The target is an RNA-binding protein from *Mesorhizobium albiziae*, and the chain used here may be only one domain of it. The binder is a nanobody of 120 residues. Both chains are numbered sequentially, so binder numbers may differ from standard antibody schemes.

Target sequence: MPFTKYSSIFTPDDLEILQKVFDKLCTERRLALKDGDQRERLALEVMDAFQNGFTDDVELWRLFSKRRTAIA

Starting binder sequence: QVQLQESGGGLVQAGGSLRLSCAASGSDDTILLMGWYRQAPGKQRELVAHSLRDGRTNYADSVKGRFTISRDNAKNTVYLQMNSLKPEDTAVYYCNAIDLDDYPRLYLYWGQGTQVTVSS

A model of the two together, with the target as the first chain:
């Protein structure tokens, strides 16, 4: 589901950015839906970074992507 | 469907204190993020503070040391204790929440806002 429209006072595509980055990271880390604890923890990290000003989707994704830190 | 209800706004003199509350209803789970934004007339909405389910908090620089966010996860309620209030804190304060429904979907919810007015 791409995003939830929400009435409002505040605009956003913020949720779309968060959802896009979260989905990409879950795919990279092979987190299945049953991996709820790991997905929840990742969502918390992504949301924390977003709220601290990392609102560009590429920049936000780069903060958490493990592709740069190779693990065999 | 989550609904957010703010309370605690009002008129207060500079140097005073207020405590805002925001209760979320309609969620089976503890909400991942609850936070507060504010919007003064003619300005864009800005972050005030947020609180994650795991206890992490973050504050705008303009309120650090004066405002404290806290949560009661059992009640899905977030609080904002606002001390040493200044006229520039005058704004409509909005509660928001982000929840991860069934782990694939993030949902963002906003309250309707509560007015805080700080007189000098």
């Amino acid at each position: 589901m791409p995003f939830t429209k929400y009435s409002s006072i505040f605009t956003p595509d913020d949720l779309e950015i968060l959802q896009k980055v979260f989905d990409k990271l879950c795919t990279e880390r092979r987190l299945a839906l049953k991996d709820g604890d790991q997905r929840e923890r990742l969502a918390l990290e992504v949301m924390d970074a977003f709220q601290n000003g990392f609102t560009d989707d590429v920049e936000l994704w780069r903060l958490f992507s493990k592709r740069r830190t190779a693990i065999a | 469907q989550v609904q957010l209800q703010e309370s605690g706004g009002g008129l207060v003199q500079a140097g005073g204190s207020l405590r805002l509350s925001c209760a979320a209803s309609g969620s089976d789970d503890t909400i991942l993020l609850m936070g507060w934004y504010r919007q003064a007339p003619g300005k864009q909405r800005e972050l005030v503070a947020h609180s994650l389910r795991d206890g992490r908090t973050n504050y705008a620089d303009s309120v650090k040391g004066r405002f404290t966010i806290s949560r009661d996860n059992a009640k899905n309620t977030v609080y904002l204790q606002m001390n040493s209030l200044k006229p520039e804190d005058t704004a409509v304060y909005y509660c928001n929440a982000i929840d991860l429904d069934d782990y694939p979907r993030l949902y963002l919810y906003w309250g309707q806002g509560t007015q805080v007015t700080v007189s000098s």

Every structure described here is a model, and every verdict on binding was computed from such models; nothing was tested at the bench.

In the starting model, the nanobody sat across a largely helical face of the target. From CDR1, L32 lay against target E40, L44 and M47, with L33 beside M47. From CDR2, L52 touched target L44 and D48, while two arginines met acidic residues: R53 formed a salt bridge with target E40, and R56 formed one with target E45. H50 and framework L47 rested on target Q51, and framework R45 on target I9.

CDR3 covered the more hydrophobic side. There I98 met target M47, L100 met F22 and E40, L106 met L15 and L18, and L108 met L15. The backbones of P104 and L106 each hydrogen-bonded to target Q19. N58, at the end of CDR2, made only slight contact with target N52.

The edits below were tried one at a time or in pairs, each on the running best, which at first was this starting design.

## Trial 1: N58→K

The edit was N58→K, in CDR2. It was favored by the calculation, and K58 was carried forward.

N58 had only grazed target N52. K58 lay against target Q51, and its side chain hydrogen-bonded to that residue's backbone. A likely reason is reach: lysine is longer than asparagine and could use a polar site that N58 had left alone. Elsewhere, binder T30 came to rest on target E40.

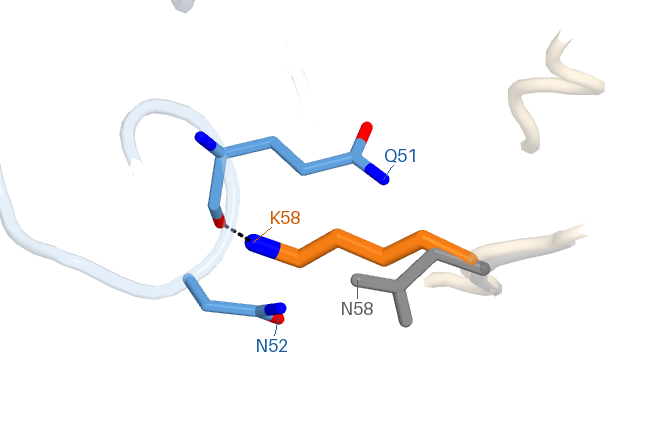
N58→K with the old binder laid onto the new pose, the old side chain in gray, the new one in orange, and target Q51 and N52 in blue. Each close-up shows one of several predicted models, with close polar atoms joined by dashes; the text follows the consensus of the predictions, so the two can differ.

## Trial 2: L106→F

The edit was L106→F, in CDR3. The calculation favored this one too, so F106 joined K58 in the running best.

L106 had touched target L15 and L18. F106 reached L18, Q19, F22, A43 and M47, and the backbone hydrogen bond to target Q19 remained. The larger aromatic side chain probably covered more of this mostly hydrophobic patch. Binder D102 lost its contact with target L33, a change that did not outweigh the rest.

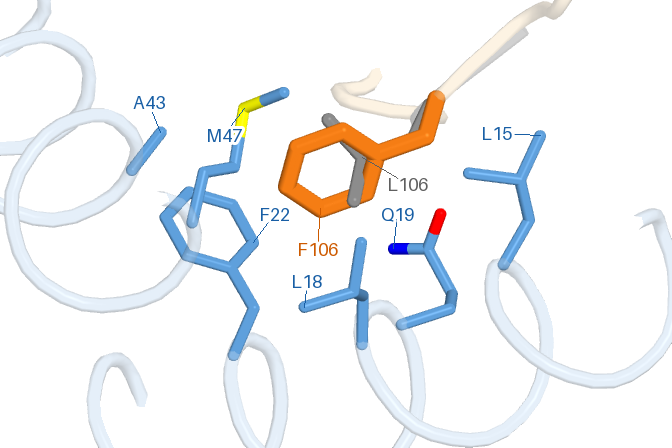
L106→F beside target L15, L18, Q19, F22, A43 and M47.

## Trial 3: T30→P

The edit was T30→P, in CDR1. It was disfavored by the calculation, and T30 stayed.

T30 had been only lightly in touch with target E40, and P30 made no lasting contact with the target at all. Proline lacks threonine's hydroxyl and is more rigid, so either the lost polar group or a change in loop shape may have mattered. The contact involved was slight, so this explanation is tentative.

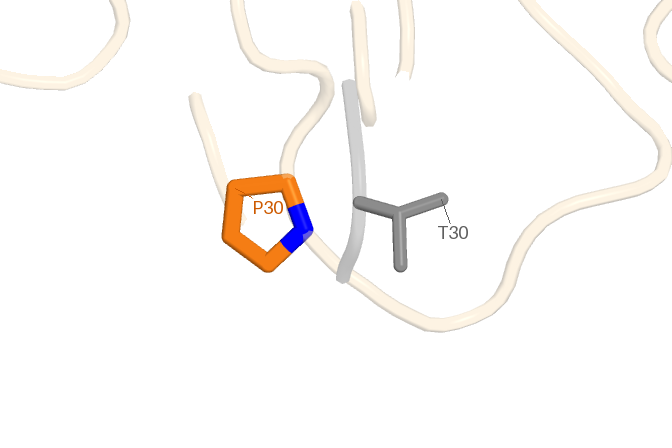
T30→P with the old binder laid onto the new pose; no target residue is close enough to be drawn.

## Trial 4: R56→P

The edit was R56→P, in CDR2. It was strongly disfavored by the calculation, and the running best kept R56.

In the running best, R56 formed salt bridges with target E45 and D48 and also lay against D48. P56 still touched D48, but both salt bridges were gone. The lost positive charge is the likeliest reason, since this part of the target is acidic. Contacts farther off went too: binder Y37 with target S8, and binder L108 with target L15.

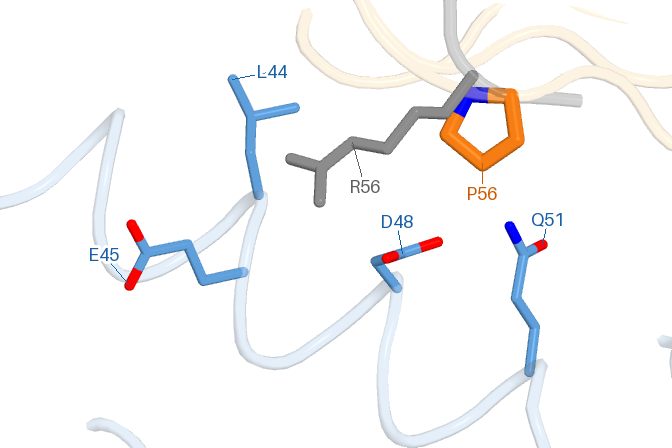
R56→P beside target L44, E45, D48 and Q51.

## Trial 5: D29→N

The edit was D29→N, in CDR1. The calculation disfavored it, and D29 was retained.

Neither D29 nor N29 held a lasting contact with the target. The recorded difference lay elsewhere: the side chain of framework Y37 lost its hydrogen bond to the backbone of target I9. How a change at position 29 would cause that is not evident, so the contacts offer no direct explanation.

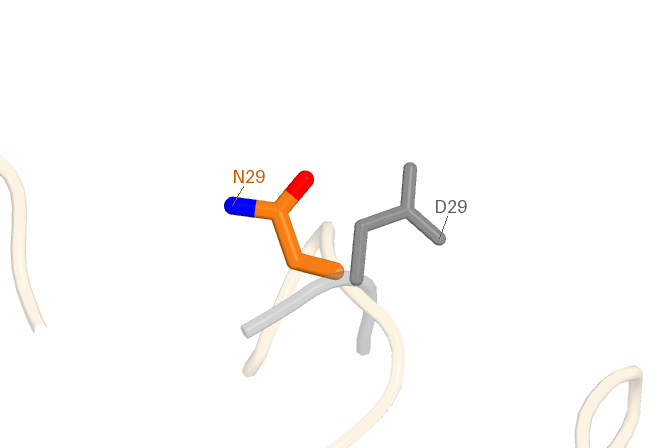
D29→N, with no target residue close enough to be drawn.

## Trial 6: L100→Y

The edit was L100→Y, in CDR3. It came out disfavored by the calculation, leaving L100 in place.

L100 lay against target F22. Y100 kept that contact and added a side-chain hydrogen bond to target R39, yet the verdict still fell. Tyrosine is bulkier and more polar than leucine, which may suit this spot beside F22 less well. Binder K58 also lost its hydrogen bond to the backbone of target Q51. One new hydrogen bond, then, did not ensure a better prediction.

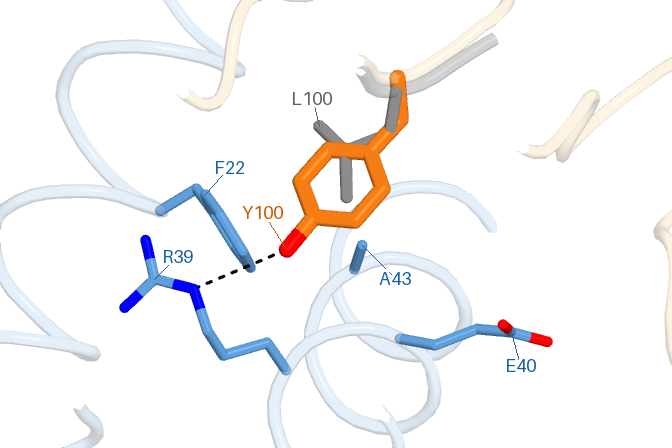
L100→Y beside target F22, R39, E40 and A43.

## Trial 7: R56→N

The edit was R56→N, in CDR2. Strongly disfavored by the calculation, it was not carried forward.

R56 had bridged target E45 and D48. N56 had no charge with which to do so and only grazed D48. Asparagine is polar, so polarity alone seems not to be enough here; a positive charge looks like the missing feature, as it did with proline. Binder R53 gained contact with target E40 and binder R105 with target Q19, but K58 lost its contact with Q51.

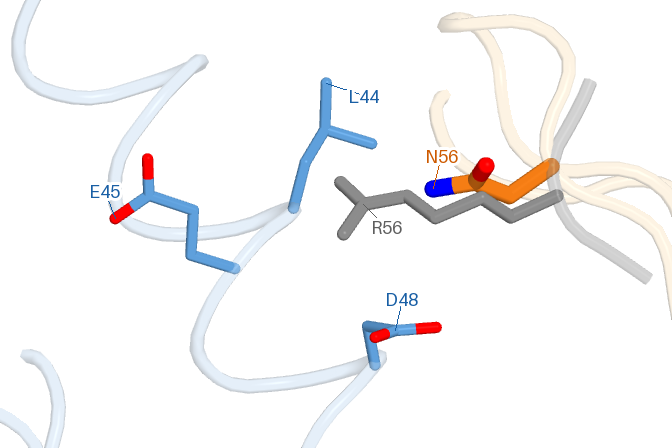
R56→N beside target L44, E45 and D48.

## Trial 8: D102→S / P104→G

The edits were D102→S / P104→G, both in CDR3. Together they were favored by the calculation, and both entered the running best.

D102 had made slight contact with target L33 and R39; S102 kept only the touch on L33. P104 had rested on target F22 and R39 while its backbone hydrogen-bonded to Q19. G104 gave up the side-chain contacts but kept the backbone bond. F106 also lost its contact with target M47. The gain came despite fewer contacts, so the contacts do not explain it. Glycine may have let the loop settle more easily, but neither edit was tried alone and the credit cannot be divided.

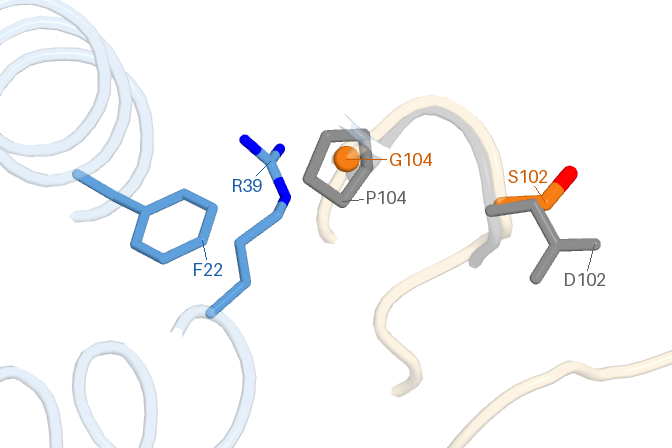
P104→G and D102→S beside target F22 and R39.

## Trial 9: D29→N / K58→N

The edits were D29→N / K58→N, in CDR1 and CDR2. The calculation neither favored nor disfavored the pair, and the running best was unchanged.

N29, like D29, held no lasting contact with the target. K58 had lain against target I9 and Q51, whereas N58 only grazed Q51. Framework L47 also lost its contact with target I9, while binder D61 gained a salt bridge with target K5. That new charge pairing may have offset the losses. With two edits made together, the part played by each stays open.

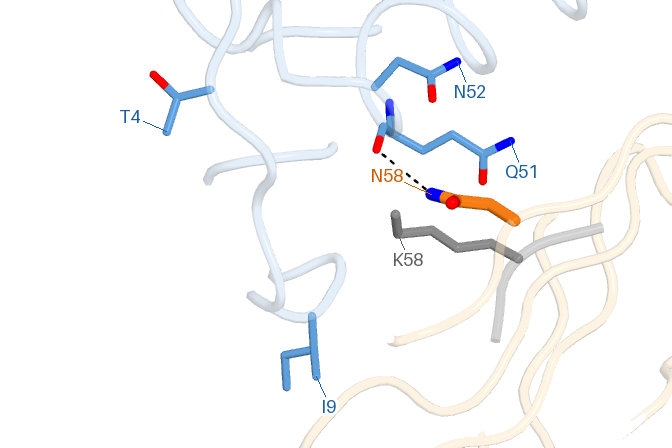
K58→N beside target T4, I9, Q51 and N52.

## Trial 10: L100→M

The edit was L100→M, in CDR3. By the calculation it was neither favored nor disfavored, so L100 stayed.

M100 kept the contact with target F22. Leucine and methionine are both hydrophobic and similar in size, which probably explains the near tie. Smaller shifts ran both ways: binder R53, F106 and L108 gained contact with target L44, M47 and F10 respectively, while L33 lost M47, and both L47 and K58 lost I9.

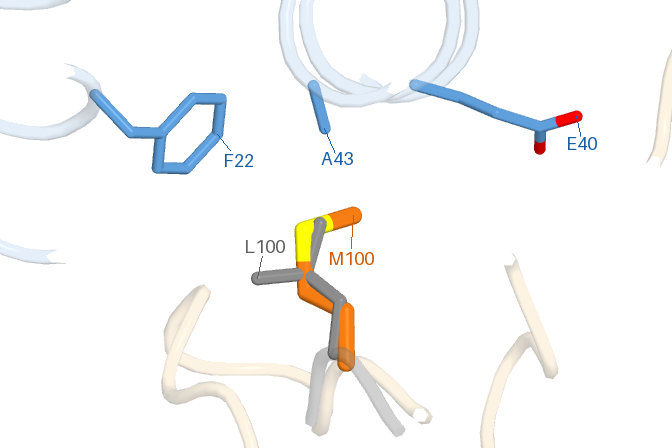
L100→M beside target F22, E40 and A43.

## Trial 11: L33→F / F106→N

The edits were L33→F / F106→N, in CDR1 and CDR3. The pair was strongly disfavored by the calculation, and neither edit was kept.

L33 had touched target F10 and M47. F106 had covered L18, Q19, F22 and A43, with its backbone bonded to Q19. For the edited binder, the model gave no placement reliable enough to read contacts from. Replacing an aromatic side chain with a small polar one at 106 could well have weakened the hydrophobic contact, but L33 changed at the same time, so the blame cannot be assigned.

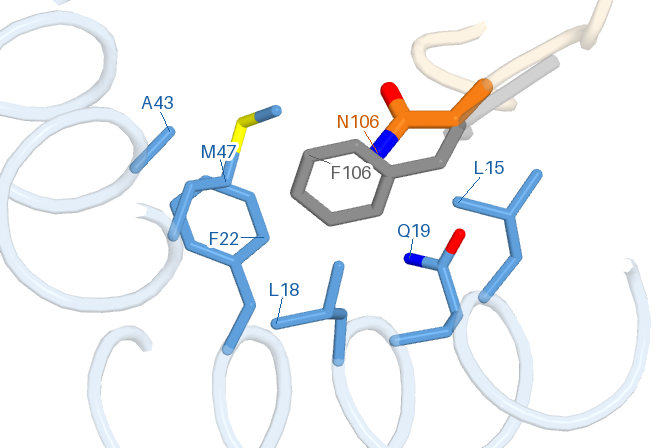
F106→N, the variant laid onto the earlier design's pose, beside target L15, L18, Q19, F22, A43 and M47.

## Trial 12: I98→D

The edit was I98→D, in CDR3. The calculation strongly disfavored it, and I98 remained.

I98 had sat among target F10, L15 and M47. D98 still touched F10 and M47 but lost L15. A negative charge placed among hydrophobic side chains is the probable problem. Binder F106, L108 and W110 picked up contacts with target M47, F10 and I9, evidently too little to compensate. T30, L47 and H50 each lost one, with E40, I9 and F10.

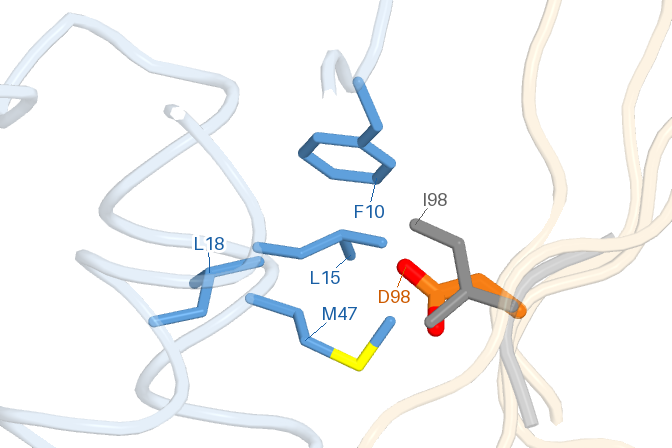
I98→D beside target F10, L15, L18 and M47.

## Trial 13: Y107→M

The edit was Y107→M, in CDR3. It was favored by the calculation, and M107 became part of the running best.

Y107 had only grazed target L15, and M107 made no lasting contact, so the improvement did not come from a new direct contact at 107. Elsewhere, binder L32 and R53 gained contact with target E40. Against that, T30 lost E40, L47 lost I9, D54 lost L44, and D29 came near E40, which shares its negative charge. These mixed shifts do not settle why the edit helped.

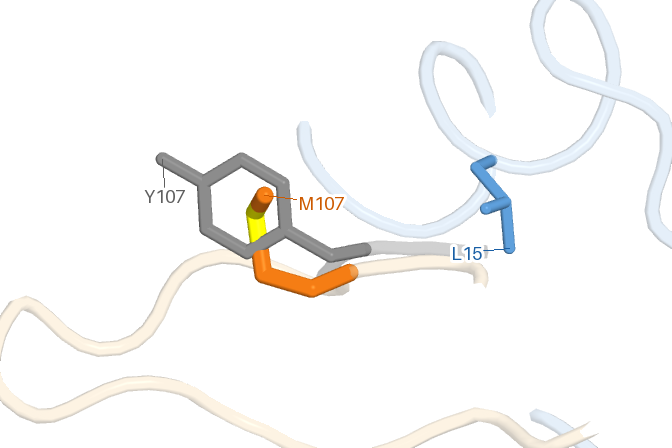
Y107→M beside target L15.

## Trial 14: L52→I

The edit was L52→I, in CDR2. It was disfavored by the calculation, and L52 was kept.

L52 had touched target L44, M47 and D48. I52 kept L44 and D48 but lost M47. Isoleucine is as large and as hydrophobic as leucine, so the difference probably lies in its shape, which branches closer to the backbone.

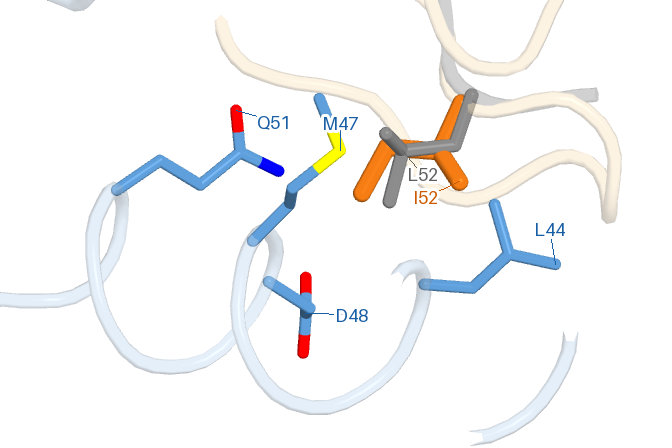
L52→I beside target L44, M47, D48 and Q51.

## Trial 15: R56→K

The edit was R56→K, in CDR2. The calculation rated it level with the running best, neither favored nor disfavored, and R56 stayed.

K56 kept the contact and the salt bridge with target D48 but gave up the bridge to E45. Its positive charge probably preserved most of what mattered. Binder L32 lost its contact with target E40, while binder D54 no longer sat close to the like-charged E45.

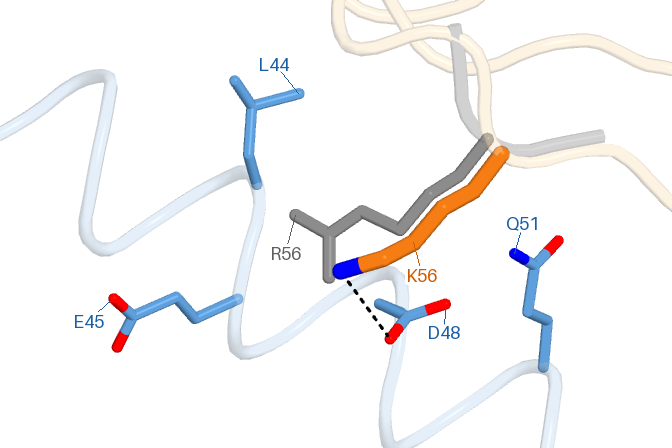
R56→K beside target L44, E45, D48 and Q51.

## Trial 16: Y59→H / L100→I

The edits were Y59→H / L100→I, in CDR2 and CDR3. As a pair they were disfavored by the calculation, and the running best kept Y59 and L100.

Position 59 had no lasting contact with the target before or after. I100 still lay against target F22, as L100 had. Binder D54 gained contact with target L44, and L52 lost M47. That last loss may have contributed, but the contacts do not show which edit was responsible.

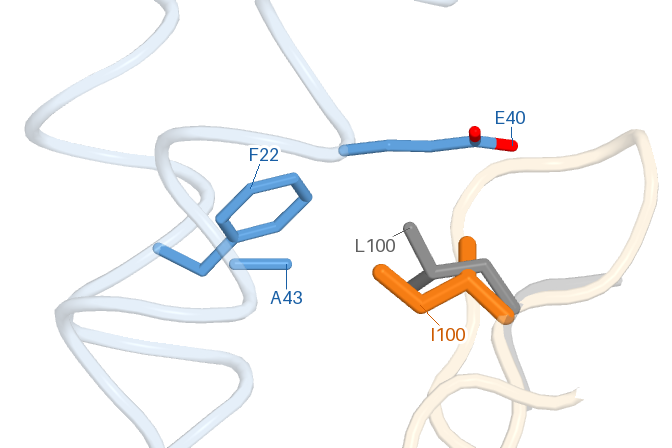
L100→I beside target F22, E40 and A43.

## Trial 17: Y103→N

The edit was Y103→N, in CDR3. It was neither favored nor disfavored by the calculation, and Y103 was retained.

Y103 and N103 alike made only slight contact with target L33. With so little interaction at stake, exchanging a large aromatic side chain for a small polar one probably had little to disturb.

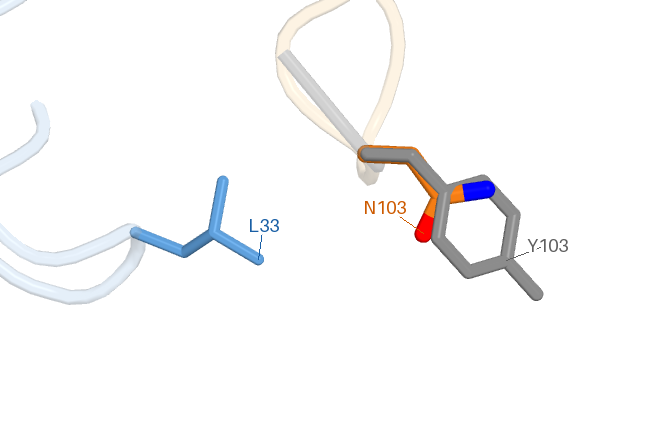
Y103→N beside target L33.

## Trial 18: L52→V

The edit was L52→V, in CDR2. It was strongly disfavored by the calculation, so L52 remained.

V52 kept target L44 but lost both M47 and D48. Valine is smaller than leucine and probably could not cover the same surface. Other contacts slipped as well: binder L33 with target F10, the Y37 side chain's hydrogen bond to the backbone of I9, and a backbone-to-backbone bond between L47 and target S7. Binder D54 gained L44.

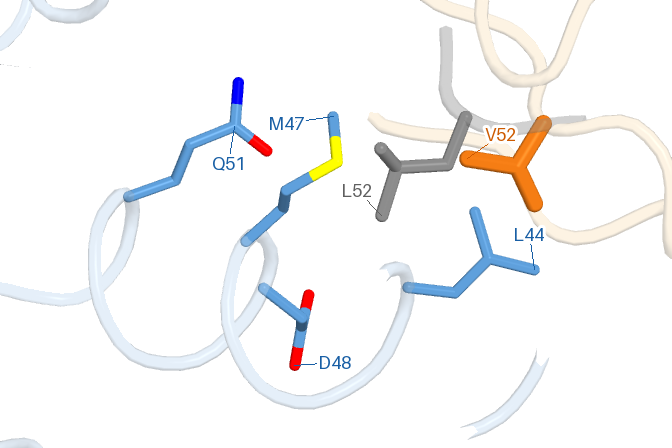
L52→V beside target L44, M47, D48 and Q51.

## Trial 19: L52→F

The edit was L52→F, in CDR2. The calculation neither favored nor disfavored it, and the running best again kept L52.

F52 held target L44, M47 and D48 and added Q51, while D54 gained L44. In exchange, binder L32 lost L44 and M47, and R53 lost L44. The larger ring may have gained its own contacts at its neighbors' expense, which would fit an even result.

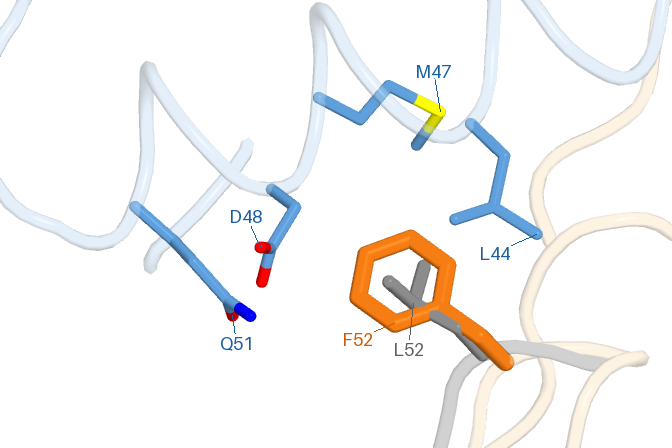
L52→F beside target L44, M47, D48 and Q51.

## The final design

The overall best was the design from trial 13, carrying N58→K / D102→S / P104→G / L106→F / Y107→M. It was strongly favored by the calculation over the starting design, with a confidently modelled interface.

Final binder sequence: QVQLQESGGGLVQAGGSLRLSCAASGSDDTILLMGWYRQAPGKQRELVAHSLRDGRTKYADSVKGRFTISRDNAKNTVYLQMNSLKPEDTAVYYCNAIDLDSYGRFMLYWGQGTQVTVSS

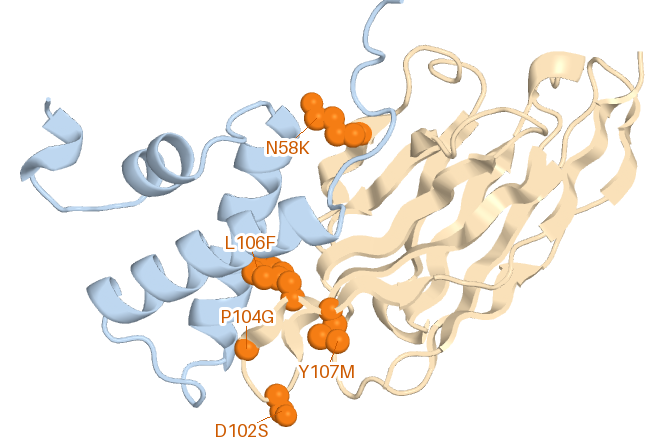
The whole final complex, with the target in pale blue, the binder in pale orange, and the side chains that differ from the start as orange spheres.

## What this target wants from a binder

The predictions favor a binder that matches two kinds of surface: a hydrophobic patch and an acidic stretch of helix.

CDR3 serves the patch. Position 106 favors a large aromatic side chain, which reaches target L18, Q19, F22, A43 and M47; asparagine there was strongly disfavored, though only alongside a change at 33. Position 98, near target F10, L15 and M47, wants a hydrophobic residue and not aspartate. Position 100, against target F22, accepts leucine or methionine. Tyrosine was disfavored there, and isoleucine was too, but only together with Y59→H.

CDR2 serves the acidic stretch. Position 56 needs a positive charge facing target E45 and D48: arginine and lysine rated alike, while proline and asparagine fell far behind. Position 52 needs a hydrophobic side chain with enough reach for target L44, M47 and D48. Leucine and phenylalanine did equally well, isoleucine less well, and valine much worse. At 58, lysine improved on asparagine by engaging target Q51, although reverting it together with D29→N later made no clear difference.

Some favored changes resist a contact-based lesson. D102→S / P104→G helped only as a pair, and Y107→M helped without touching the target itself. Position 103 tolerated a drastic swap, while T30→P and D29→N were each disfavored despite little or no direct contact. The predictions therefore favor keeping the charge at 56 and the hydrophobic bulk at 52, 98 and 106, and treating loop edits away from the interface as open questions.